The target is the ABM domain-containing protein from Actinomycetes, and the binder is a nanobody, a single-domain antibody. No laboratory data stand behind what follows: the structures and the effects on binding alike were computed, not measured. Residues are numbered sequentially along each chain, not by an antibody scheme.

Target sequence: MILIVVKFNVLPQFQDSWPSITRAFTADTRNEEGNLWFEWSRSIDRDDEYVLVEAFRDTHAGETHVASDHFRQGLESIRPTLAETPLIIHTEVASSQWSHMAELAVNHEPTH

Starting binder sequence: EVQLVESGGGLVQAGGSLRLSCVASGITRLSKYMAWYRQPPGNERDWVATIIPDDPFYADSVKGRFTVSRDNAKNTLYLQMNSLEPEDTATYYCWDFWKIIWGQGTLVTVSS

The predicted pose of the binder on its target:
Amino acid sequence: MILIVVKFNVLPQFQDSWPSITRAFTADTRNEEGNLWFEWSRSIDRDDEYVLVEAFRDTHAGETHVASDHFRQGLESIRPTLAETPLIIHTEVASSQWSHMAELAVNHEPTH
Amino acid sequence: EVQLVESGGGLVQAGGSLRLSCVASGITRLSKYMAWYRQPPGNERDWVATIIPDDPFYADSVKGRFTVSRDNAKNTLYLQMNSLEPEDTATYYCWDFWKIIWGQGTLVTVSS
Repeated sequence: MILIVVKFNVLPQFQDSWPSITRAFTADTRNEEGNLWFEWSRSIDRDDEYVLVEAFRDTHAGETHVASDHFRQGLESIRPTLAETPLIIHTEVASSQWSHMAELAVNHEPTH
Repeated sequence: EVQLVESGGGLVQAGGSLRLSCVASGITRLSKYMAWYRQPPGNERDWVATIIPDDPFYADSVKGRFTVSRDNAKNTLYLQMNSLEPEDTATYYCWDFWKIIWGQGTLVTVSS
């Protein structure tokens, strides 16, 4: 699994419309067979910052993603909205399975 | 194990040109997402150019002077560097995004 994290710093006039600006790109990426997740979050600490966490099954899935028309179109839609060049980091992870964080286990009592 | 090997570096006078090459070891194909970085003496690595798959992107400092390209038949990534300036002096590395590997680098020295 290839795990990717990108930080986007967005110009003030586009910050609240970010979900709309990225909607087509997000939907089309999630429709790729090899895309495992593609999740946007807004930073608690920086009002201008959106964080993208994405994962692809393997390098072939990543190659398919960057060769797609929606990748190119997504970049063109995003480019004019940015205050600065995004920062990106990625790594290969052996497992695609989420595990439970035992330190914060939540227990529910069953009801009849 | 895959290794990237850069070549074509050397000493050149300001205003001169060099062409760098990057190849992968063995029968391994270069990824569709390839980049060039450079590390000036005593500094961090700086992004220079990226190609995805055939669409080039450049840092502002090299736009109009440098050209990134690939020859798929030769499995080779190129960086054509024209109008070289002393500030271009650095070790140049190729970067394979999906394989997460760096080359060993090739030194470019531009004399004033």

The first candidate carried four replacements: K to Y at position 32 in the first binding loop, P to F at 53 and F to E at 57 in the second, and W to S at 98 in the third. Together they were predicted to be strongly unfavorable for binding. In the parent, binder W98 lay against target I2, I4, T59, G62, E63 and V66 and hydrogen-bonded to E63, while P53 touched V66 and A67. The model could no longer place the candidate with confidence. A likely contributor is S98, too small and polar to replace a large aromatic ring, though the four changes cannot be separated.

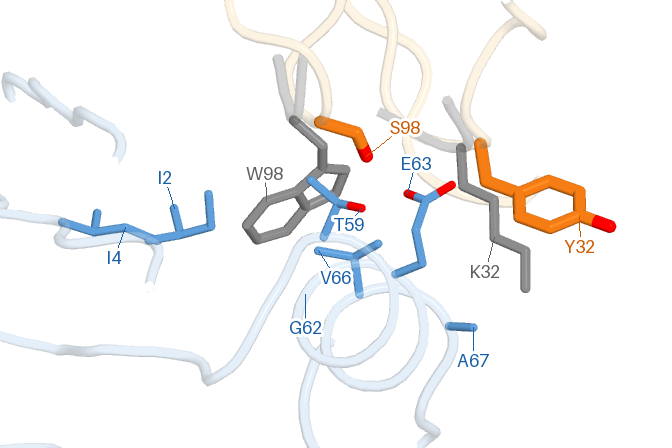
Binder W98S and K32Y laid onto the parent's pose, with old side chains gray, new ones orange and target residues including I2, I4, E63 and V66 blue. Dashes in these pictures mark polar contacts in a single prediction; the discussion ignores those that don't recur across predictions.

The next candidate, again built on the starting design, paired S to P at position 31 with I to N at 100. Quick pass on the pair: it was predicted to hurt binding. P31 kept the slight contact with target E63 that S31 had made. I100 had rested on H90 and T91, whereas N100 only grazed H90. The polar N probably suited this contact less well than the greasy I, although the proline's share is unknown.

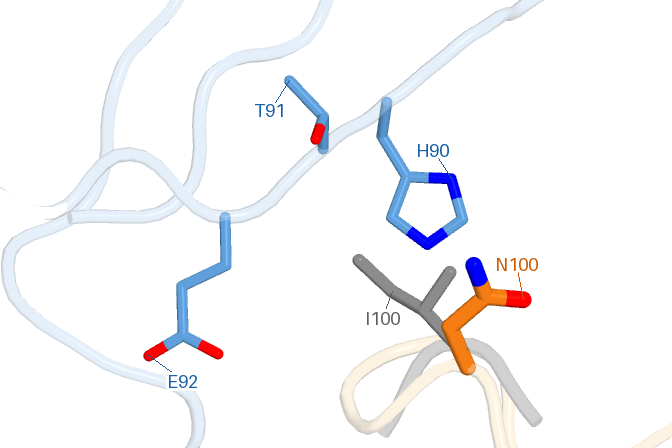
Binder I100N beside target residues H90, T91 and E92.

With the parent unchanged, four replacements followed: K to R at position 32, P to N at 53, F to D at 57 and F to H at 97. Swap them in, and the prediction was a much weaker binder. F97 had packed against target I4, I88 and H90, and its backbone had hydrogen-bonded to H90. No reliable placement emerged for the candidate. H97 is more polar than F and may have fitted the I4 and I88 surface poorly, but the other three changes could also be to blame.

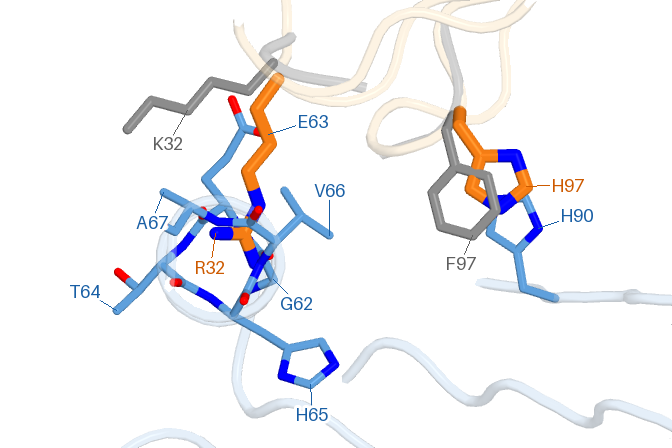
Binder F97H and K32R laid onto the parent's pose, near target residues including E63, V66 and H90.

The same parent then received S to Y at position 31, Y to M at 33, I to E at 52 and I to F at 100. In this binder, the combination was predicted to reduce binding severely. I52 had sat on target V66 and F71, two nonpolar residues, and the candidate's pose was unresolved. Putting a charged E there is a plausible cause of trouble. The set does not show whether F100 helped or harmed.

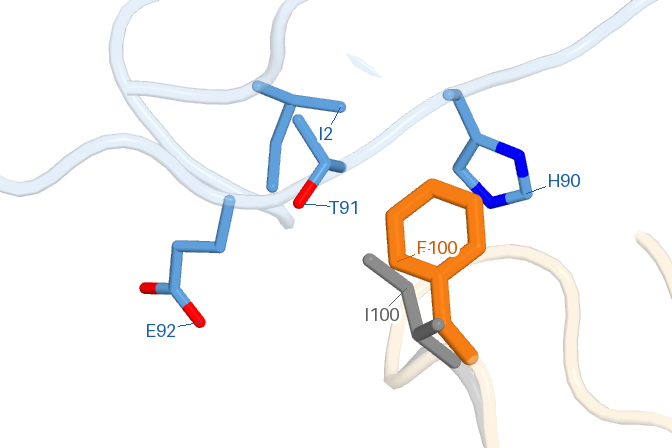
Binder I100F laid onto the parent's pose, beside target residues I2, H90, T91 and E92.

Still on the starting design, the next candidate combined S to R at position 31, Y to M at 33 and I to V at 52. The trio was predicted to be strongly unfavorable for binding. S31 had brushed target E63, Y33 had lightly touched E63 and V66, and I52 had covered V66 and F71. None of these contacts could be confirmed afterward. V is only slightly smaller than I, so the size of the fall is not readily explained by position 52, and the contacts do not identify the culprit.

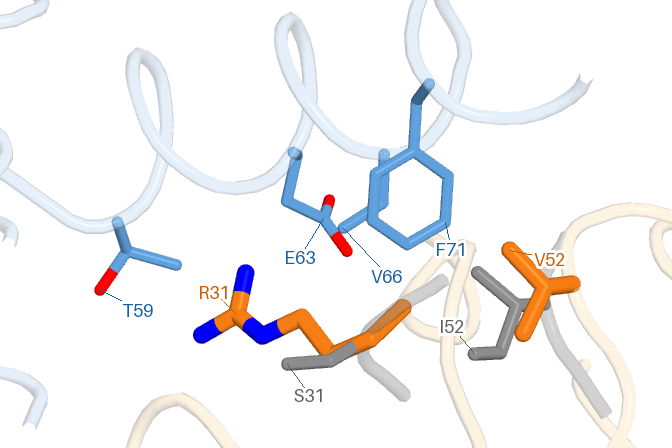
Binder I52V and S31R near target residues T59, E63, V66 and F71.

Next came K to F at position 32, W to M at 98 and I to V at 100, on the unchanged parent. Quick pass on this set: it was predicted to hurt binding badly. The broad contact of W98 with the target and the I100 contact with H90 and T91 could not be recovered in a trustworthy pose. M is greasy but lacks an aromatic ring, which may matter at 98. The accompanying changes leave that unproven.

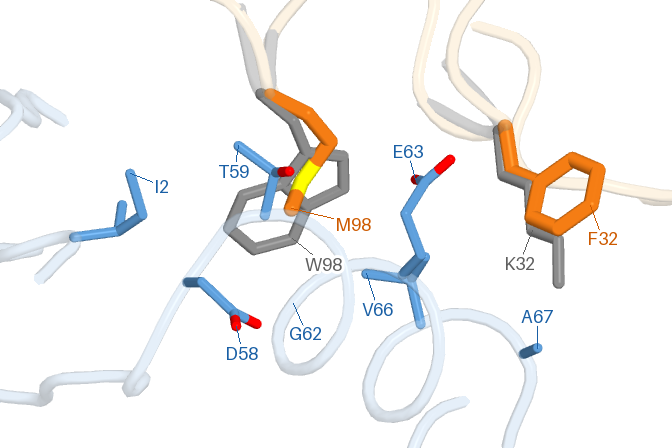
Binder W98M and K32F laid onto the parent's pose, with target residues including I2, T59, E63 and V66.

A smaller set on that parent replaced S with G at position 31 and I with A at 52. Swap in both, and the binder was predicted to end up far weaker. I52 had covered target V66 and F71; the model gave no dependable position for A52. The likely problem is lost nonpolar bulk, since A is much smaller than I, but G31 was changed at the same time.

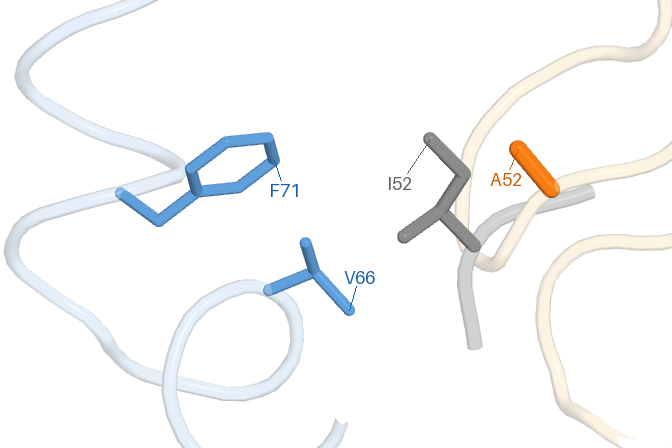
Binder I52A near target residues V66 and F71.

The starting design remained the parent for Y to N at position 33, P to M at 53, F to D at 57 and W to N at 98. In this binder, the four replacements were predicted to reduce binding greatly. Once more the interface could not be placed securely. N98 is small and polar where W98 had spanned a largely nonpolar patch, a reasonable but unisolated explanation.

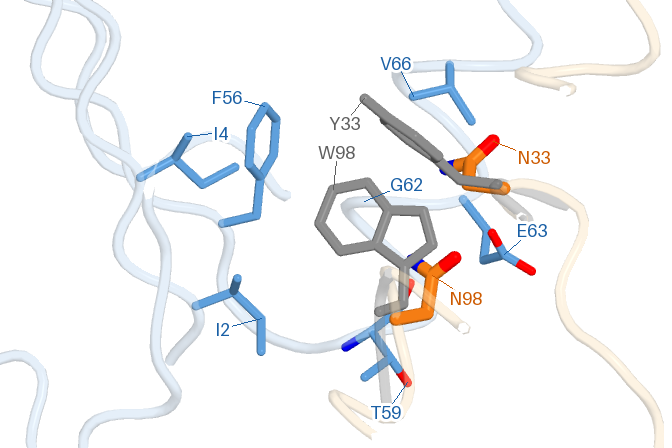
Binder W98N and Y33N laid onto the parent's pose, near target residues including I2, I4, F56 and V66.

Two third-loop replacements came next on the same parent: F to W at position 97 and I to L at 100. The pair was predicted to be strongly unfavorable for binding. Yet W97 kept F97's contacts with target I4, I88 and H90, including the backbone hydrogen bond to H90. L100 still met H90 but lost T91. That modest loss does not adequately explain so large a fall.

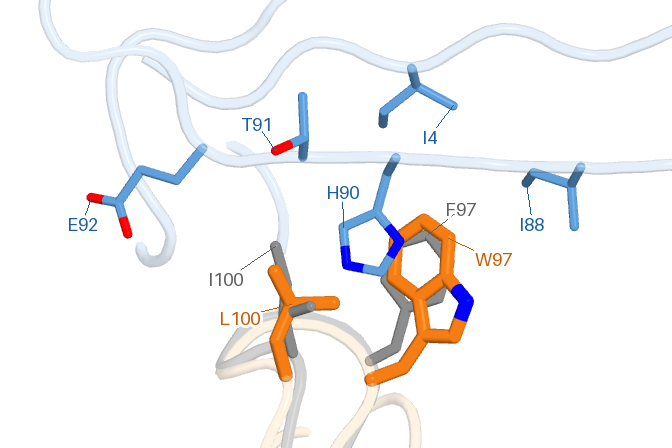
Binder F97W and I100L beside target residues I4, I88, H90, T91 and E92.

The parent then took K to P at position 32 and I to F at 100. Quick pass on the pair: it was predicted to help binding. P32 gave up K32's backbone hydrogen bond to target E63 but touched both E63 and V66. F100 reached I2, H90, T91 and E92, more than I100 had. The larger aromatic surface may have contributed, though P32 shares the credit. There was a cost: binder D96 now lay near E63, another negative charge. This candidate became the parent, carrying P32 and F100 forward.

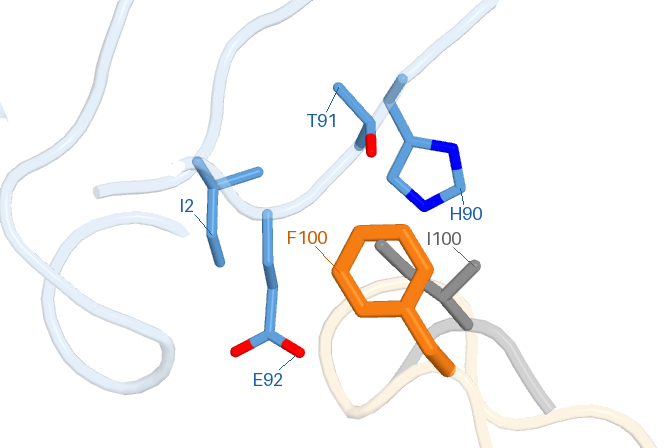
Binder I100F beside target residues I2, H90, T91 and E92.

On this new parent, S became G at position 31, I became V at 52 and W became F at 98. Swap in all three, and the prediction was a stronger binder. V52 touched target V66 and F71, whereas I52 had been touching only V66. F98 kept I2, I4, G62, E63 and V66 but lost F56 and the side-chain hydrogen bond to the backbone of G62. F98 still offered a nonpolar aromatic surface, which may be why the loss was tolerated; the gain cannot be assigned to one change. G31, V52 and F98 joined the parent.

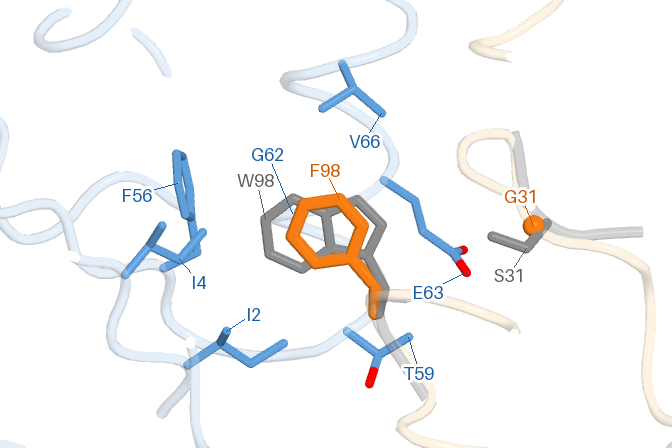
Binder W98F and S31G near target residues including I2, I4, F56, G62 and V66.

From there, the next candidate used P to K at position 32, Y to R at 33, F to Q at 97 and F to S at 98. In this binder, the set was predicted to reduce binding severely. F97 had packed on target I88 and H90, and F98 on the I2, I4 and V66 patch; neither contact survived in a confident model. Replacing two aromatic side chains with polar ones probably weakened the nonpolar contact, though positions 32 and 33 changed too.

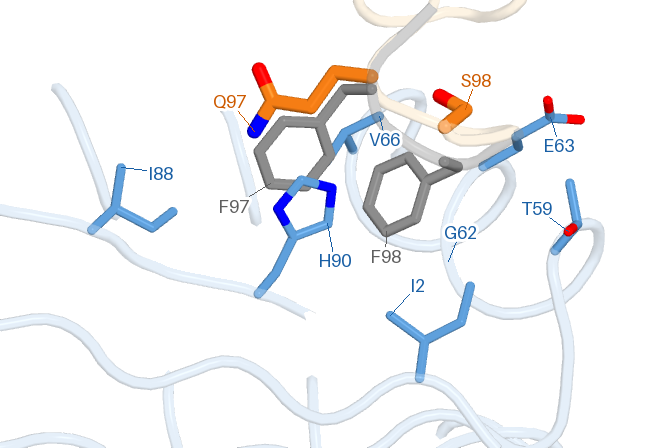
Binder F98S and F97Q laid onto the parent's pose, near target residues including I2, V66, I88 and H90.

The parent stayed put for L to I at position 30, P to K at 32, V to I at 52 and F to W at 98. Together these were predicted to be neutral for binding. K32 regained a backbone hydrogen bond to target E63, and W98 regained F56, T59 and a side-chain bond to the backbone of G62. Binder Y33, however, lost V66. Gains and losses may have offset one another, so the extra contacts were not carried forward.

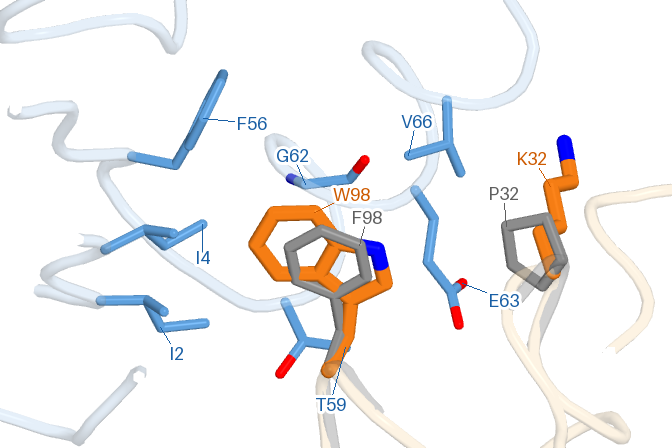
Binder F98W and P32K near target residues including F56, T59, G62, E63 and V66.

The unchanged parent next received F to Y at position 97, F to N at 98 and K to H at 99. Quick pass on the trio: it was predicted to hurt binding badly. K99 had formed a salt bridge with target E63, and F98 had filled the neighboring nonpolar patch. The candidate had no settled pose. Polar N98 is a likely weakness, but the changes at 97 and 99 prevent a firm assignment.

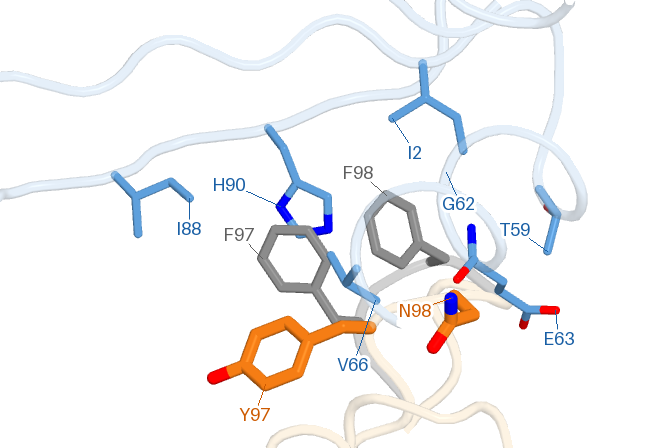
Binder F98N and F97Y laid onto the parent's pose, near target residues including I2, V66, I88 and H90.

Another candidate from that parent changed G to S at position 31, D to Y at 55 and F to Y at 98. Swap them in, and the binder was predicted to become much weaker. D55 had only grazed target R72, while F98 had met I2, I4, G62, E63 and V66. Y98 adds a polar hydroxyl to an aromatic ring, which may suit this mostly nonpolar patch less well. With no reliable pose and two other changes, that remains tentative.

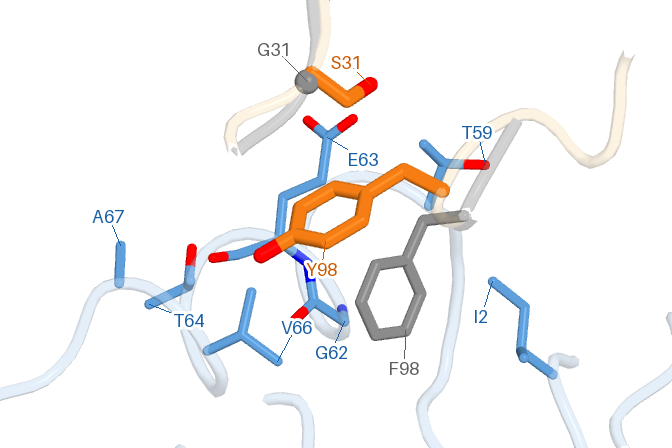
Binder F98Y and G31S laid onto the parent's pose, near target residues including I2, G62, E63 and V66.

Then came P to L at position 32, F to Y at 57, F to W at 98 and F to I at 100, still on the same parent. In this binder, the combination was predicted not to alter binding noticeably. Y57 gained a hydrogen bond to target R79, and W98 regained F56 and T59. Against that, I100 lost I2, and binder K99 lost its salt bridge with E63. This mixed exchange may explain the level result, and the parent was kept.

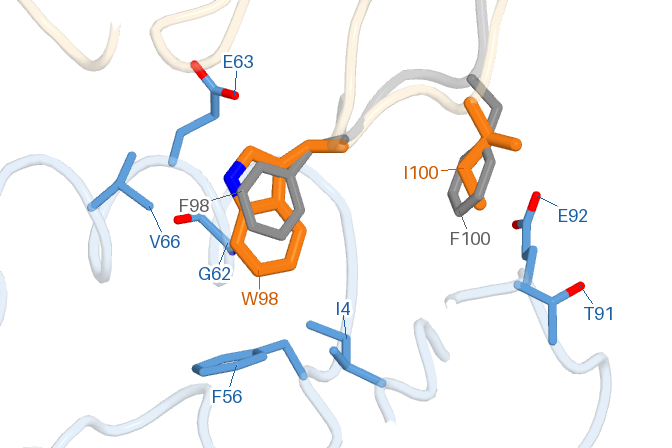
Binder F98W and F100I near target residues including I4, F56, E63, V66 and T91.

The same parent was then given Y to L at position 33, V to I at 52, P to V at 53 and F to W at 98. The set was predicted to be favorable for binding. L33 kept contact with target V66, and V53 kept A67. I52 retained F71 but lost V66, while W98 added F56 and a side-chain hydrogen bond to the backbone of G62. The wider aromatic surface of W98 may have helped, but W98 also appeared in two neutral sets, so it cannot claim the gain alone. All four replacements were carried forward.

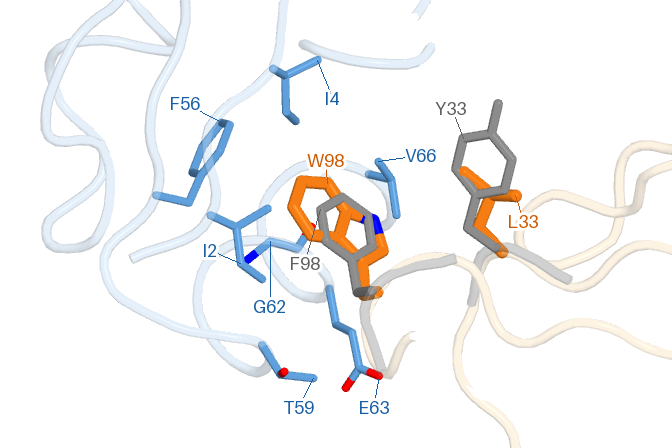
Binder F98W and Y33L near target residues including I2, I4, F56, G62 and V66.

That candidate was the overall best, predicted to bind far better than the starting design. It differs from the start by G31, P32, L33, V53 and F100; positions 52 and 98 had returned to their original I and W.

Final binder sequence: EVQLVESGGGLVQAGGSLRLSCVASGITRLGPLMAWYRQPPGNERDWVATIIVDDPFYADSVKGRFTVSRDNAKNTLYLQMNSLEPEDTATYYCWDFWKFIWGQGTLVTVSS

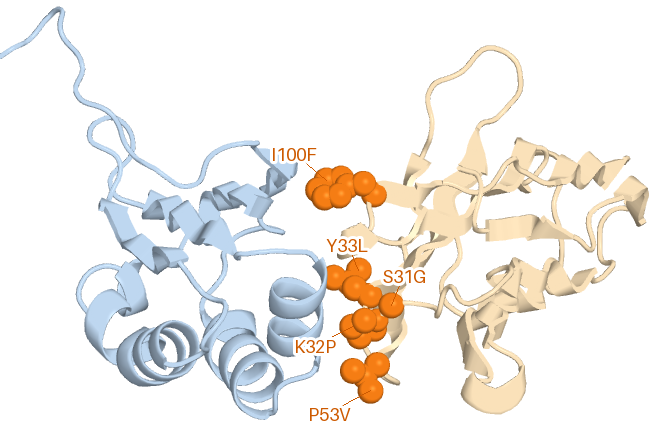
The whole final complex, with the target pale blue, the binder pale orange and the side chains that differ from the start shown as orange spheres.

The predictions favor a binder that presents a broad, mostly nonpolar surface to this target. Position 98 is central: W or F should face I2, I4, G62, E63 and V66. Sets with S, N, M or Y there all fell sharply, though never with that change alone. At 97, F is the safest choice, against I88 and H90; sets with H, W, Q or Y all did much worse. At 100, F or I can serve beside H90 and T91, while N looks risky.

In the second loop, I or V at 52 suits V66 and F71, but either depends on its companions; A and E are better avoided. V at 53 fits the best design beside A67. At 32, P was present in both improved parents, yet K and L also appeared in neutral sets, so its backbone hydrogen bond to E63 seems dispensable. L at 33 can meet V66.

Charge needs placing with care. K99 can pair with E63, and D55 with R72, so both are sensible to keep. D96 lies near E63 with the same charge, a possible weakness that no candidate tested. Because nearly every lesson comes from combined replacements, single changes would be the clearest next check.